A tryptophan on a beta strand is the landmark of this binding site, with an arginine next door and a patch of valines and leucines close by. It belongs to a PH domain-containing protein from Nocardioides, the target for a helical minibinder of 71 residues. Every structure and every shift in binding described here is computed, not measured.

The target sequence is: MSRHPMPHGNPLLRALFAMLLLWPRVEVTASSLVVALGWSFRATVPRASIAAVAAVPWRRLSIGAHGWRGRWLVNTASGPLVRITVEPAAEGRVLGVPVRLRELTLSIEDVDAFLTDLR

The starting binder is: SDERELEKIALATAALIRKPASSAKGLSKKERKRLEKEAARALFEQFFPGIPKSYMYLKDKFLKTVKKALN

Co-folded model of the target and the binder:
């Protein structure tokens, strides 16, 4: 199992995340990619279902877990992003509600290490 | 379906907002309903800011679902 830190925002944003119990987690195990943002989002994506992983250009994106139609973003700070294509669709959970995941974009501190671990 | 996922997330949002607390004491029913609506709107915009088409329809459906679930 390898833990991949998501970047921290400014100190105020980090404190707000802690107060709201929005603890970010990205872990790669032998079989799965596990992503969580406290109570708002959780997913366990089988490695076999990861069809593609690519660094993507930085964009100004909302903080938190956001998505629609199977395309979800879990973003903790401005910075490097990784797009993960999932096929077949995996199950994520938003407020505990199952949602399908076909694409997951994450903020990751060390994109190269993350890409290496998933290849 | 997409709309089914939205409806279920709206129901979960209502459950999150419904938690009664002593901090709600002293608010009129009208004031409490206003705060509930504002919280539902904020959570919709937090989770679904990237919906380009049908945004107003889906937002309205979400907020109505939350309102109904809170009553």
């Amino acid at each position: 199992m390898s833990r991949h830190p998501m970047p921290h925002g400014n100190p105020l944003l980090r404190a707000l995340f802690a107060m709201l119990l929005l603890w970010p987690r990205v872990e790669v195990t032998a079989s799965s990619l596990v992503v969580a943002l406290g109570w708002s989002f959780r997913a366990t994506v089988p490695r076999a279902s990861i069809a593609a992983v690519a660094a993507v250009p930085w964009r100004r994106l909302s903080i938190g877990a956001h998505g629609w139609r199977g395309r979800w973003l879990v973003n903790t700070a401005s910075g490097p992003l990784v797009r993960i294509t999932v096929e077949p669709a995996a199950e994520g959970r938003v407020l505990g509600v199952p949602v399908r995941l076909r694409e997951l974009t994450l903020s990751i501190e060390d994109v190269d290490a993350f890409l290496t671990d998933l290849r | 379906s997409d709309e089914r996922e939205l409806e279920k997330i709206a129901l979960a949002t209502a459950a999150l907002i419904r938690k009664p607390a002593s901090s709600a004491k002293g608010l009129s029913k009208k004031e409490r309903k206003r705060l509930e609506k504002e919280a539902a709107r904020a959570l919709f915009e937090q989770f679904f800011p990237g919906i380009p088409k049908s945004y107003m329809y889906l937002k309205d459906k979400f907020l109505k679902t939350v309102k109904k679930a809170l009553n």

That tryptophan is the target's Trp68, and the binder surrounds it with Asp2, Leu6, Phe48, Ile51 and Leu58. The binder's first helix also runs along the target's Val94, Leu95, Val97 and Val99. Each mutant below is compared with the parent, meaning the best design so far, and a change is carried forward only if it improves on that parent.

Could A12F cost the binder some of its grip on the target? Yes, the predicted grip loosens sharply. Ala12, in the binder's first helix, rests against the target's Leu95, and with phenylalanine there the complex has no reliable arrangement. The helix probably lies too close to the target to fit a ring in place of a methyl group.

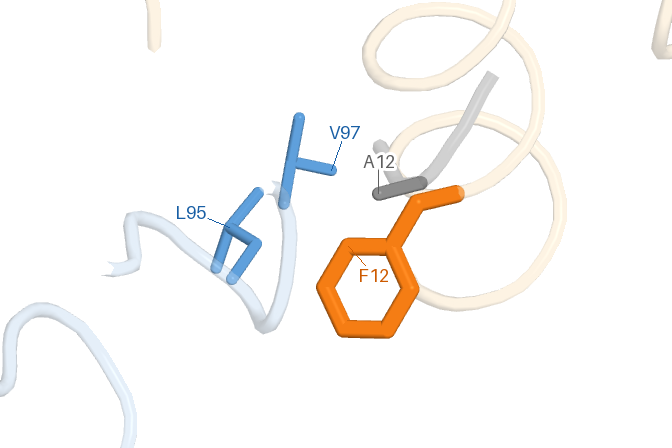
A12F laid onto the parent's pose near the target's Leu95 and Val97, with the old side chain gray, the new one orange and target residues blue. These views use one predicted model apiece and draw its polar contacts as dashes; the text goes by what most predictions agree on, which may be fewer bonds.

Is L16M harmful or helpful to the complex? Harmful, by prediction. The binder's Leu16, further along the first helix, touches the target's Trp39, whereas the methionine mutant cannot be placed with confidence. Both side chains are greasy, so leucine's branched, less flexible shape may be what matters.

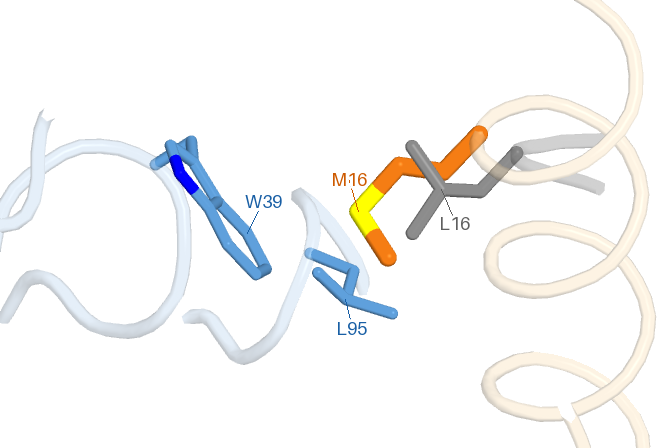
L16M beside the target's Trp39 and Leu95.

What should we expect F48I to do to complex formation? It is predicted to be strongly disfavoured. Phe48, in the loop after the binder's second helix, leans on the target's Trp68, and isoleucine leaves no convincing docked structure. A shorter, branched side chain presumably cannot replace the broad contact between aromatic rings.

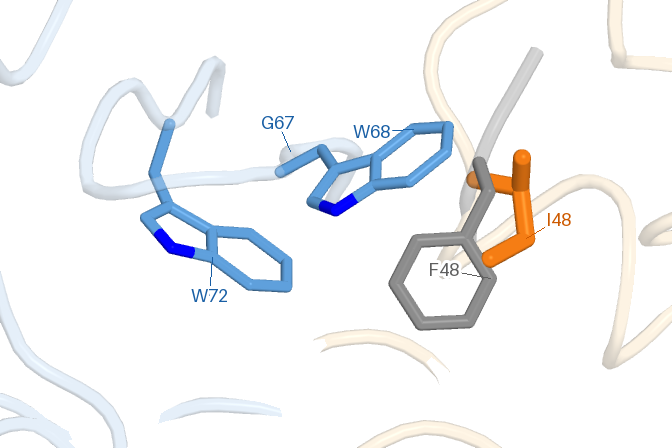
F48I with the target's Gly67, Trp68 and Trp72.

How would binding shift if the binder took on I9L? It would likely weaken a great deal. Ile9, in the first helix, nestles against the target's Val94 and Val97, but the leucine mutant finds no clear position. Since the two residues are isomers, this patch appears sensitive to where a side chain branches.

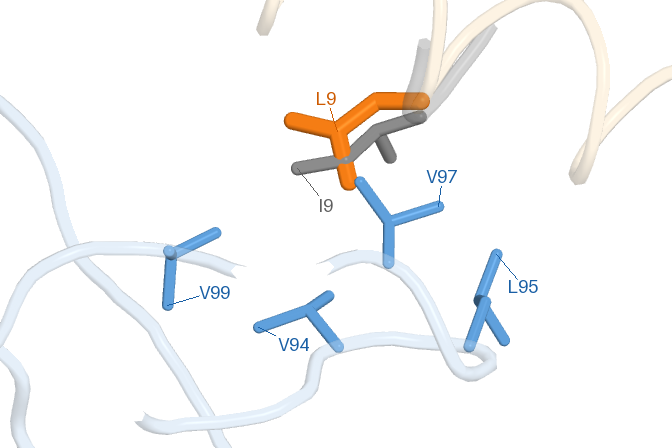
I9L overlaid on the parent's pose, with the target's Val94, Leu95, Val97 and Val99.

Does L35F weaken the interaction? No, the modelled interaction tightens, and this mutant becomes the parent. Position 35, in the binder's second helix, makes no consistent contact with the target as either leucine or phenylalanine. Elsewhere, the binder's Gln46 stops packing against the target's His66. These contacts do not explain the gain.

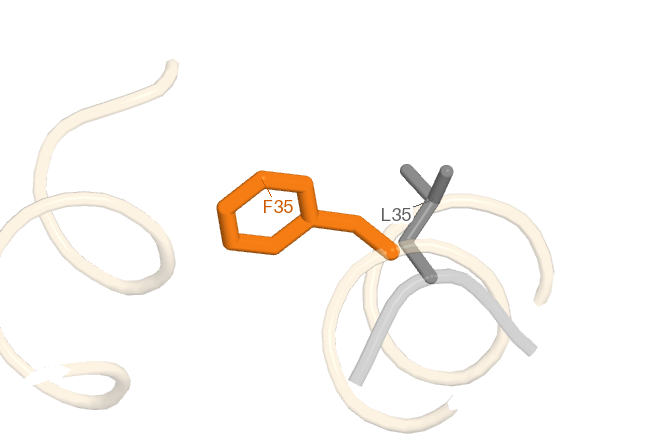
L35F, with no target residue near enough to draw.

Could L6Q loosen the binder's hold? Yes, the computed hold is far weaker. Leu6, in the first helix, lies against the target's Trp68, and with glutamine the binding mode becomes uncertain. A polar amide is probably a poor cover for the indole ring, since burying it means giving up hydrogen bonds to water.

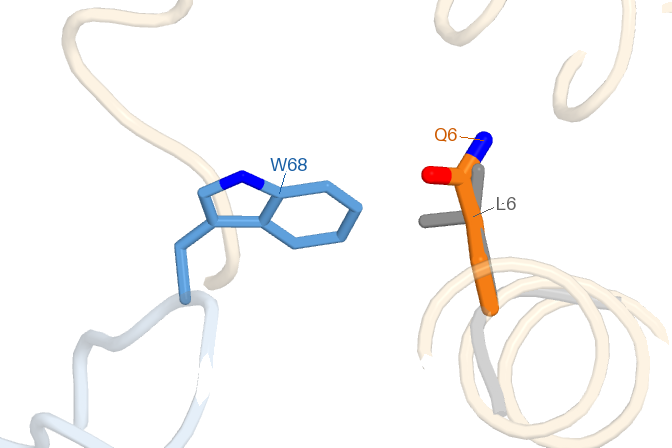
L6Q next to the target's Trp68.

Does F47P help or harm the complex? It is predicted to do severe harm. Phe47, at the end of the binder's second helix, contacts the target's Ser40, Val94 and Leu95, and its backbone hydrogen bonds to that of the target's Gly67. The mutant has no dependable fit. Proline removes the aromatic ring and constrains the backbone, and either could be responsible.

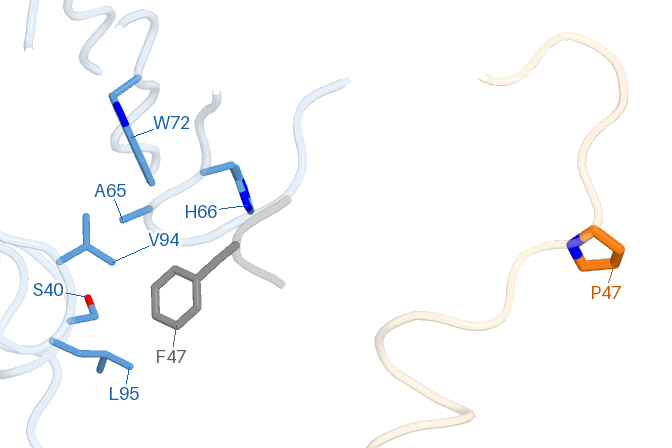
F47P placed on the parent's pose among the target's Ser40, Ala65, His66, Trp72, Val94 and Leu95.

What is the forecast for complex formation with F47Y? It is predicted to be heavily disfavoured. Tyrosine keeps the ring and an ordinary backbone, yet this mutant also fails to settle on the target. The likely reason is that the largely nonpolar pocket by the target's Val94 and Leu95 fits phenylalanine too closely to accept an added hydroxyl.

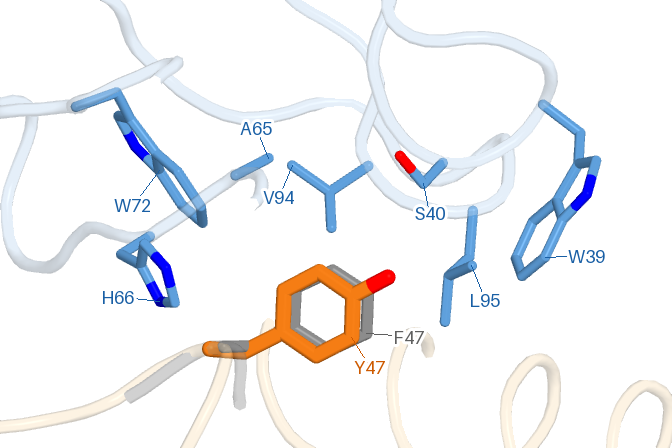
F47Y among the target's Trp39, Ser40, Ala65, His66, Trp72, Val94 and Leu95.

Which way would binding move with D2L? It would probably fall steeply. Asp2, at the start of the binder's first helix, touches the target's Trp68 and forms salt bridges with its Arg69 and Arg100. Leucine has no charge to offer those arginines, which may be why no trustworthy complex emerges.

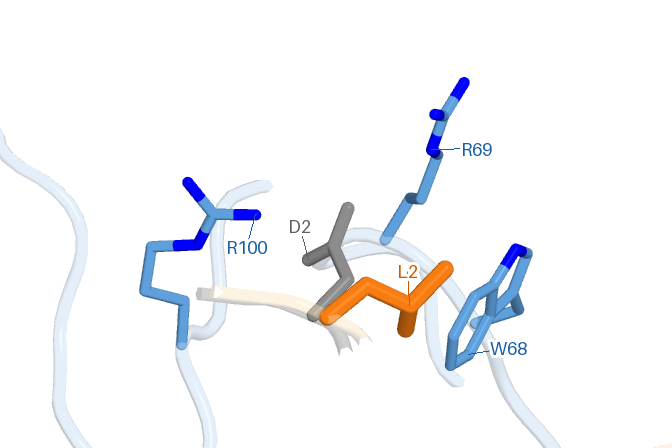
D2L superimposed on the parent's pose, with the target's Trp68, Arg69 and Arg100.

Does D2N weaken the interaction with the target? Yes, the predicted interaction is much weaker, and the binder's placement is in doubt. Asparagine is nearly the same size and shape as aspartate and can still hydrogen bond, but it cannot form the salt bridges. That points to the negative charge as the useful feature.

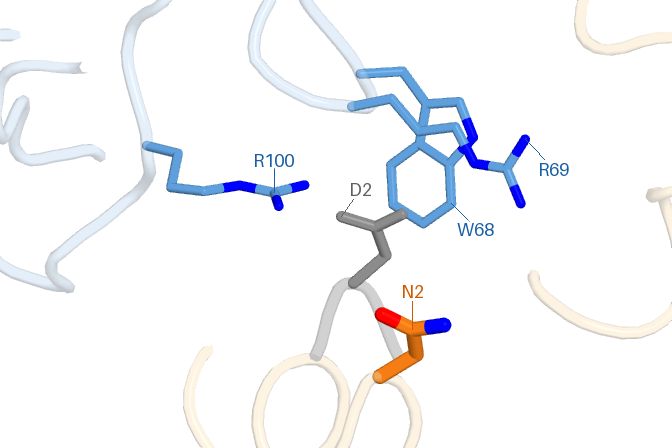
D2N set on the parent's pose beside the target's Trp68, Arg69 and Arg100.

Could K8N cost the binder some grip? No, the predicted grip tightens, and the change joins L35F in the parent. Lys8, in the first helix, sits against the target's Val97, and asparagine keeps that contact. Removing a positive charge from a binder that faces arginines might help, though the contacts themselves show no reason for the improvement.

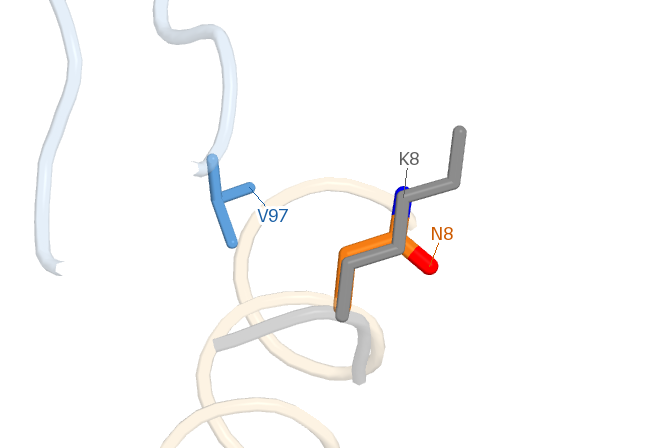
K8N alongside the target's Val97.

Is F48R harmful or helpful to the complex? Very harmful, in the prediction. The packing of the binder's Phe48 against the target's Trp68 gives way to an unresolved binding mode. Arginine can stack on tryptophan in other settings, but with isoleucine also faring badly, this spot seems to call for a neutral aromatic ring.

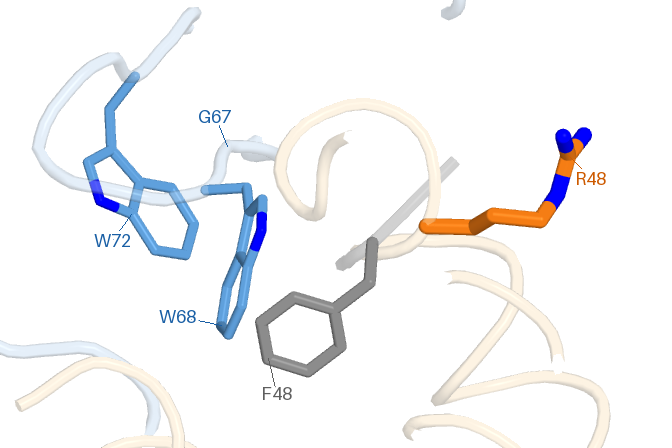
F48R laid onto the parent's pose, with the target's Gly67, Trp68 and Trp72.

What happens to complex formation when D2L is made in the parent that now carries K8N? It is again predicted to be strongly disfavoured. Here the binder's Asp2 touches the target's Trp68 and pairs with its Arg69, while the leucine mutant has no secure position. Even with no bridge to Arg100 in this parent, the charge appears to matter.

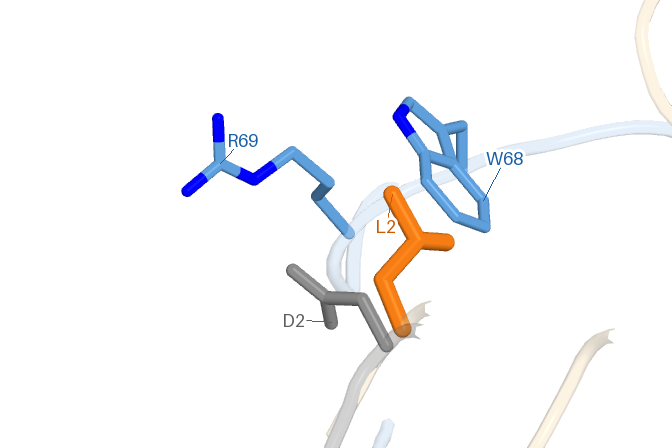
D2L overlaid on the parent's pose near the target's Trp68 and Arg69.

How would binding respond to D2V? It would likely be far weaker. Valine cannot keep the salt bridge to the target's Arg69, and the mutant docks without conviction. Leucine, asparagine and valine differ in shape and polarity, so their shared lack of charge is the simplest explanation.

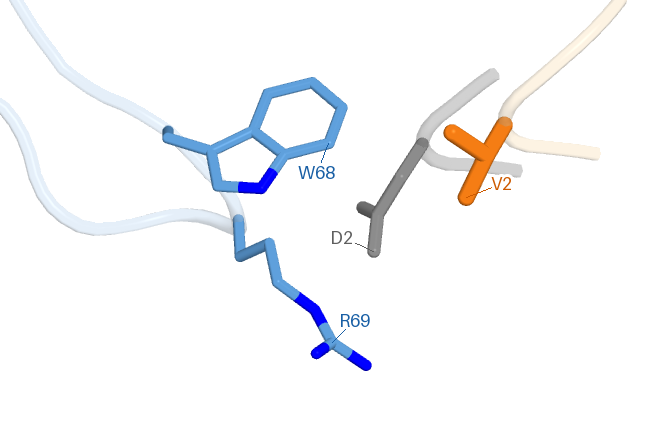
D2V placed on the parent's pose, with the target's Trp68 and Arg69.

Does Y55E weaken the interaction? No, the computed interaction tightens greatly, and the change is kept alongside L35F and K8N. Tyr55, in the loop before the binder's third helix, has no lasting contact with the target, whereas glutamate forms a salt bridge with the target's Arg69. Contacts also appear further off: the binder's Leu16 meets the target's own Leu16, and the binder's Phe35 reaches the target's Leu12 and Leu13. The new charge pair may help seat the whole binder more closely.

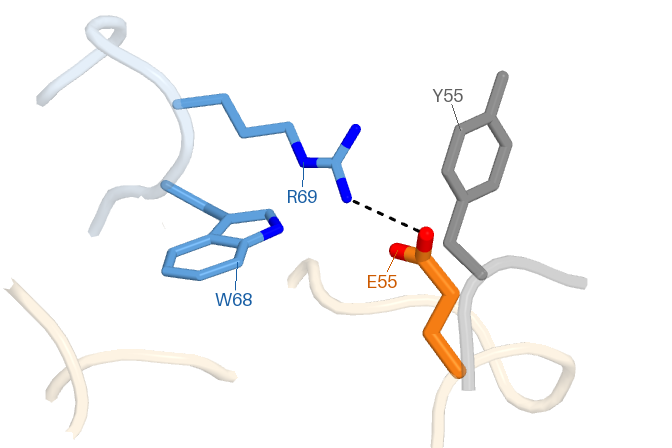
Y55E with the target's Trp68 and Arg69.

Could T13A take away some of the binder's grip? No, the predicted grip stays about as before, and the parent keeps its threonine. Position 13, in the first helix, only grazes the target's Leu95 with either side chain. The binder's Leu16 and Leu43 lose touch with the target's Leu16 and Leu20, respectively, apparently at little cost.

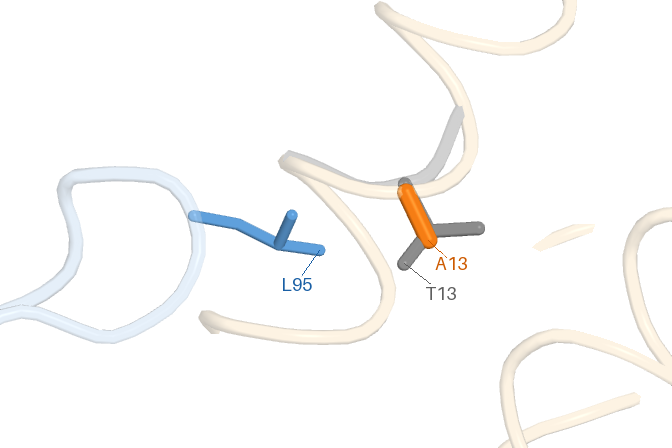
T13A near the target's Leu95.

Is L6W good or bad for the complex? It is predicted to be harmful. Like leucine, the new tryptophan lies against the target's Trp68. The binder's Glu55 gains a hydrogen bond to Trp68, but its Asp2 no longer packs there. Taken with the glutamine mutant, this suggests that position 6 suits a nonpolar side chain of moderate size.

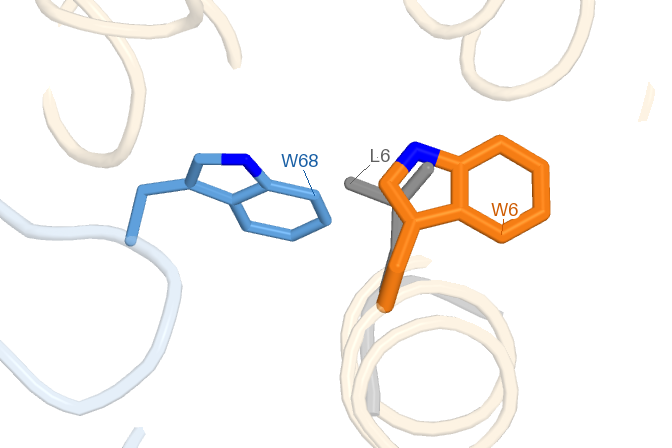
L6W beside the target's Trp68.

What would P49N do to complex formation? It is predicted to be disfavoured. Pro49, in the loop after the binder's second helix, rests on the target's His66. Asparagine keeps that contact and adds a hydrogen bond to the target's Ser62, but the binder's Leu16 parts from the target's Leu16, and its Phe35 from the target's Leu12 and Leu13. Proline's stiffness may position the binder in a way that is worth more than the added bond.

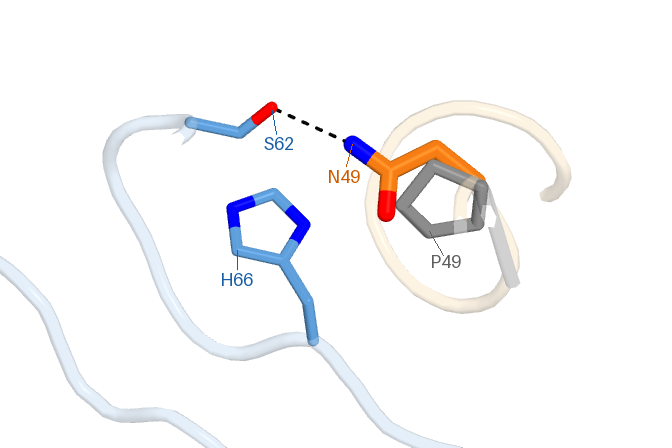
P49N with the target's Ser62 and His66.

The best design overall is K8N+L35F+Y55E, which is predicted to bind far better than the start and has a confidently modelled interface.

Its sequence is: SDERELENIALATAALIRKPASSAKGLSKKERKRFEKEAARALFEQFFPGIPKSEMYLKDKFLKTVKKALN

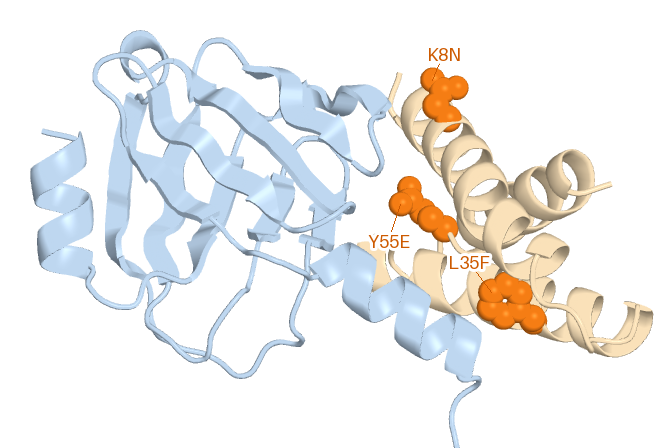
The whole final complex, with the target pale blue, the binder pale orange and the side chains that differ from the start as orange spheres.

For this target, the predictions favour a close nonpolar fit around Trp68, with a medium-sized leucine at binder position 6 and a phenylalanine at 48, backed by the binder's Ile51 and Leu58. They also favour negative charge beside it: aspartate at binder position 2 for the target's Arg69 and Arg100, and glutamate at 55 for Arg69.

On the patch formed by the target's Val94, Leu95 and Val97, shape seems to count as much as greasiness. The preferred binder residues are isoleucine at 9, a small alanine at 12, leucine at 16 and phenylalanine at 47, whose backbone pairs with the target's Gly67. Proline is favoured at binder position 49, asparagine at 8 and phenylalanine at 35, although the benefit of that ring appears before it makes any steady contact.

The predictions argue against neutralising position 2, adding bulk at 6 or 12, and putting glutamine or arginine in place of the nonpolar residues that cover Trp68. They also call for caution with swaps that look conservative, such as isoleucine to leucine or phenylalanine to tyrosine, wherever the binder already fits closely.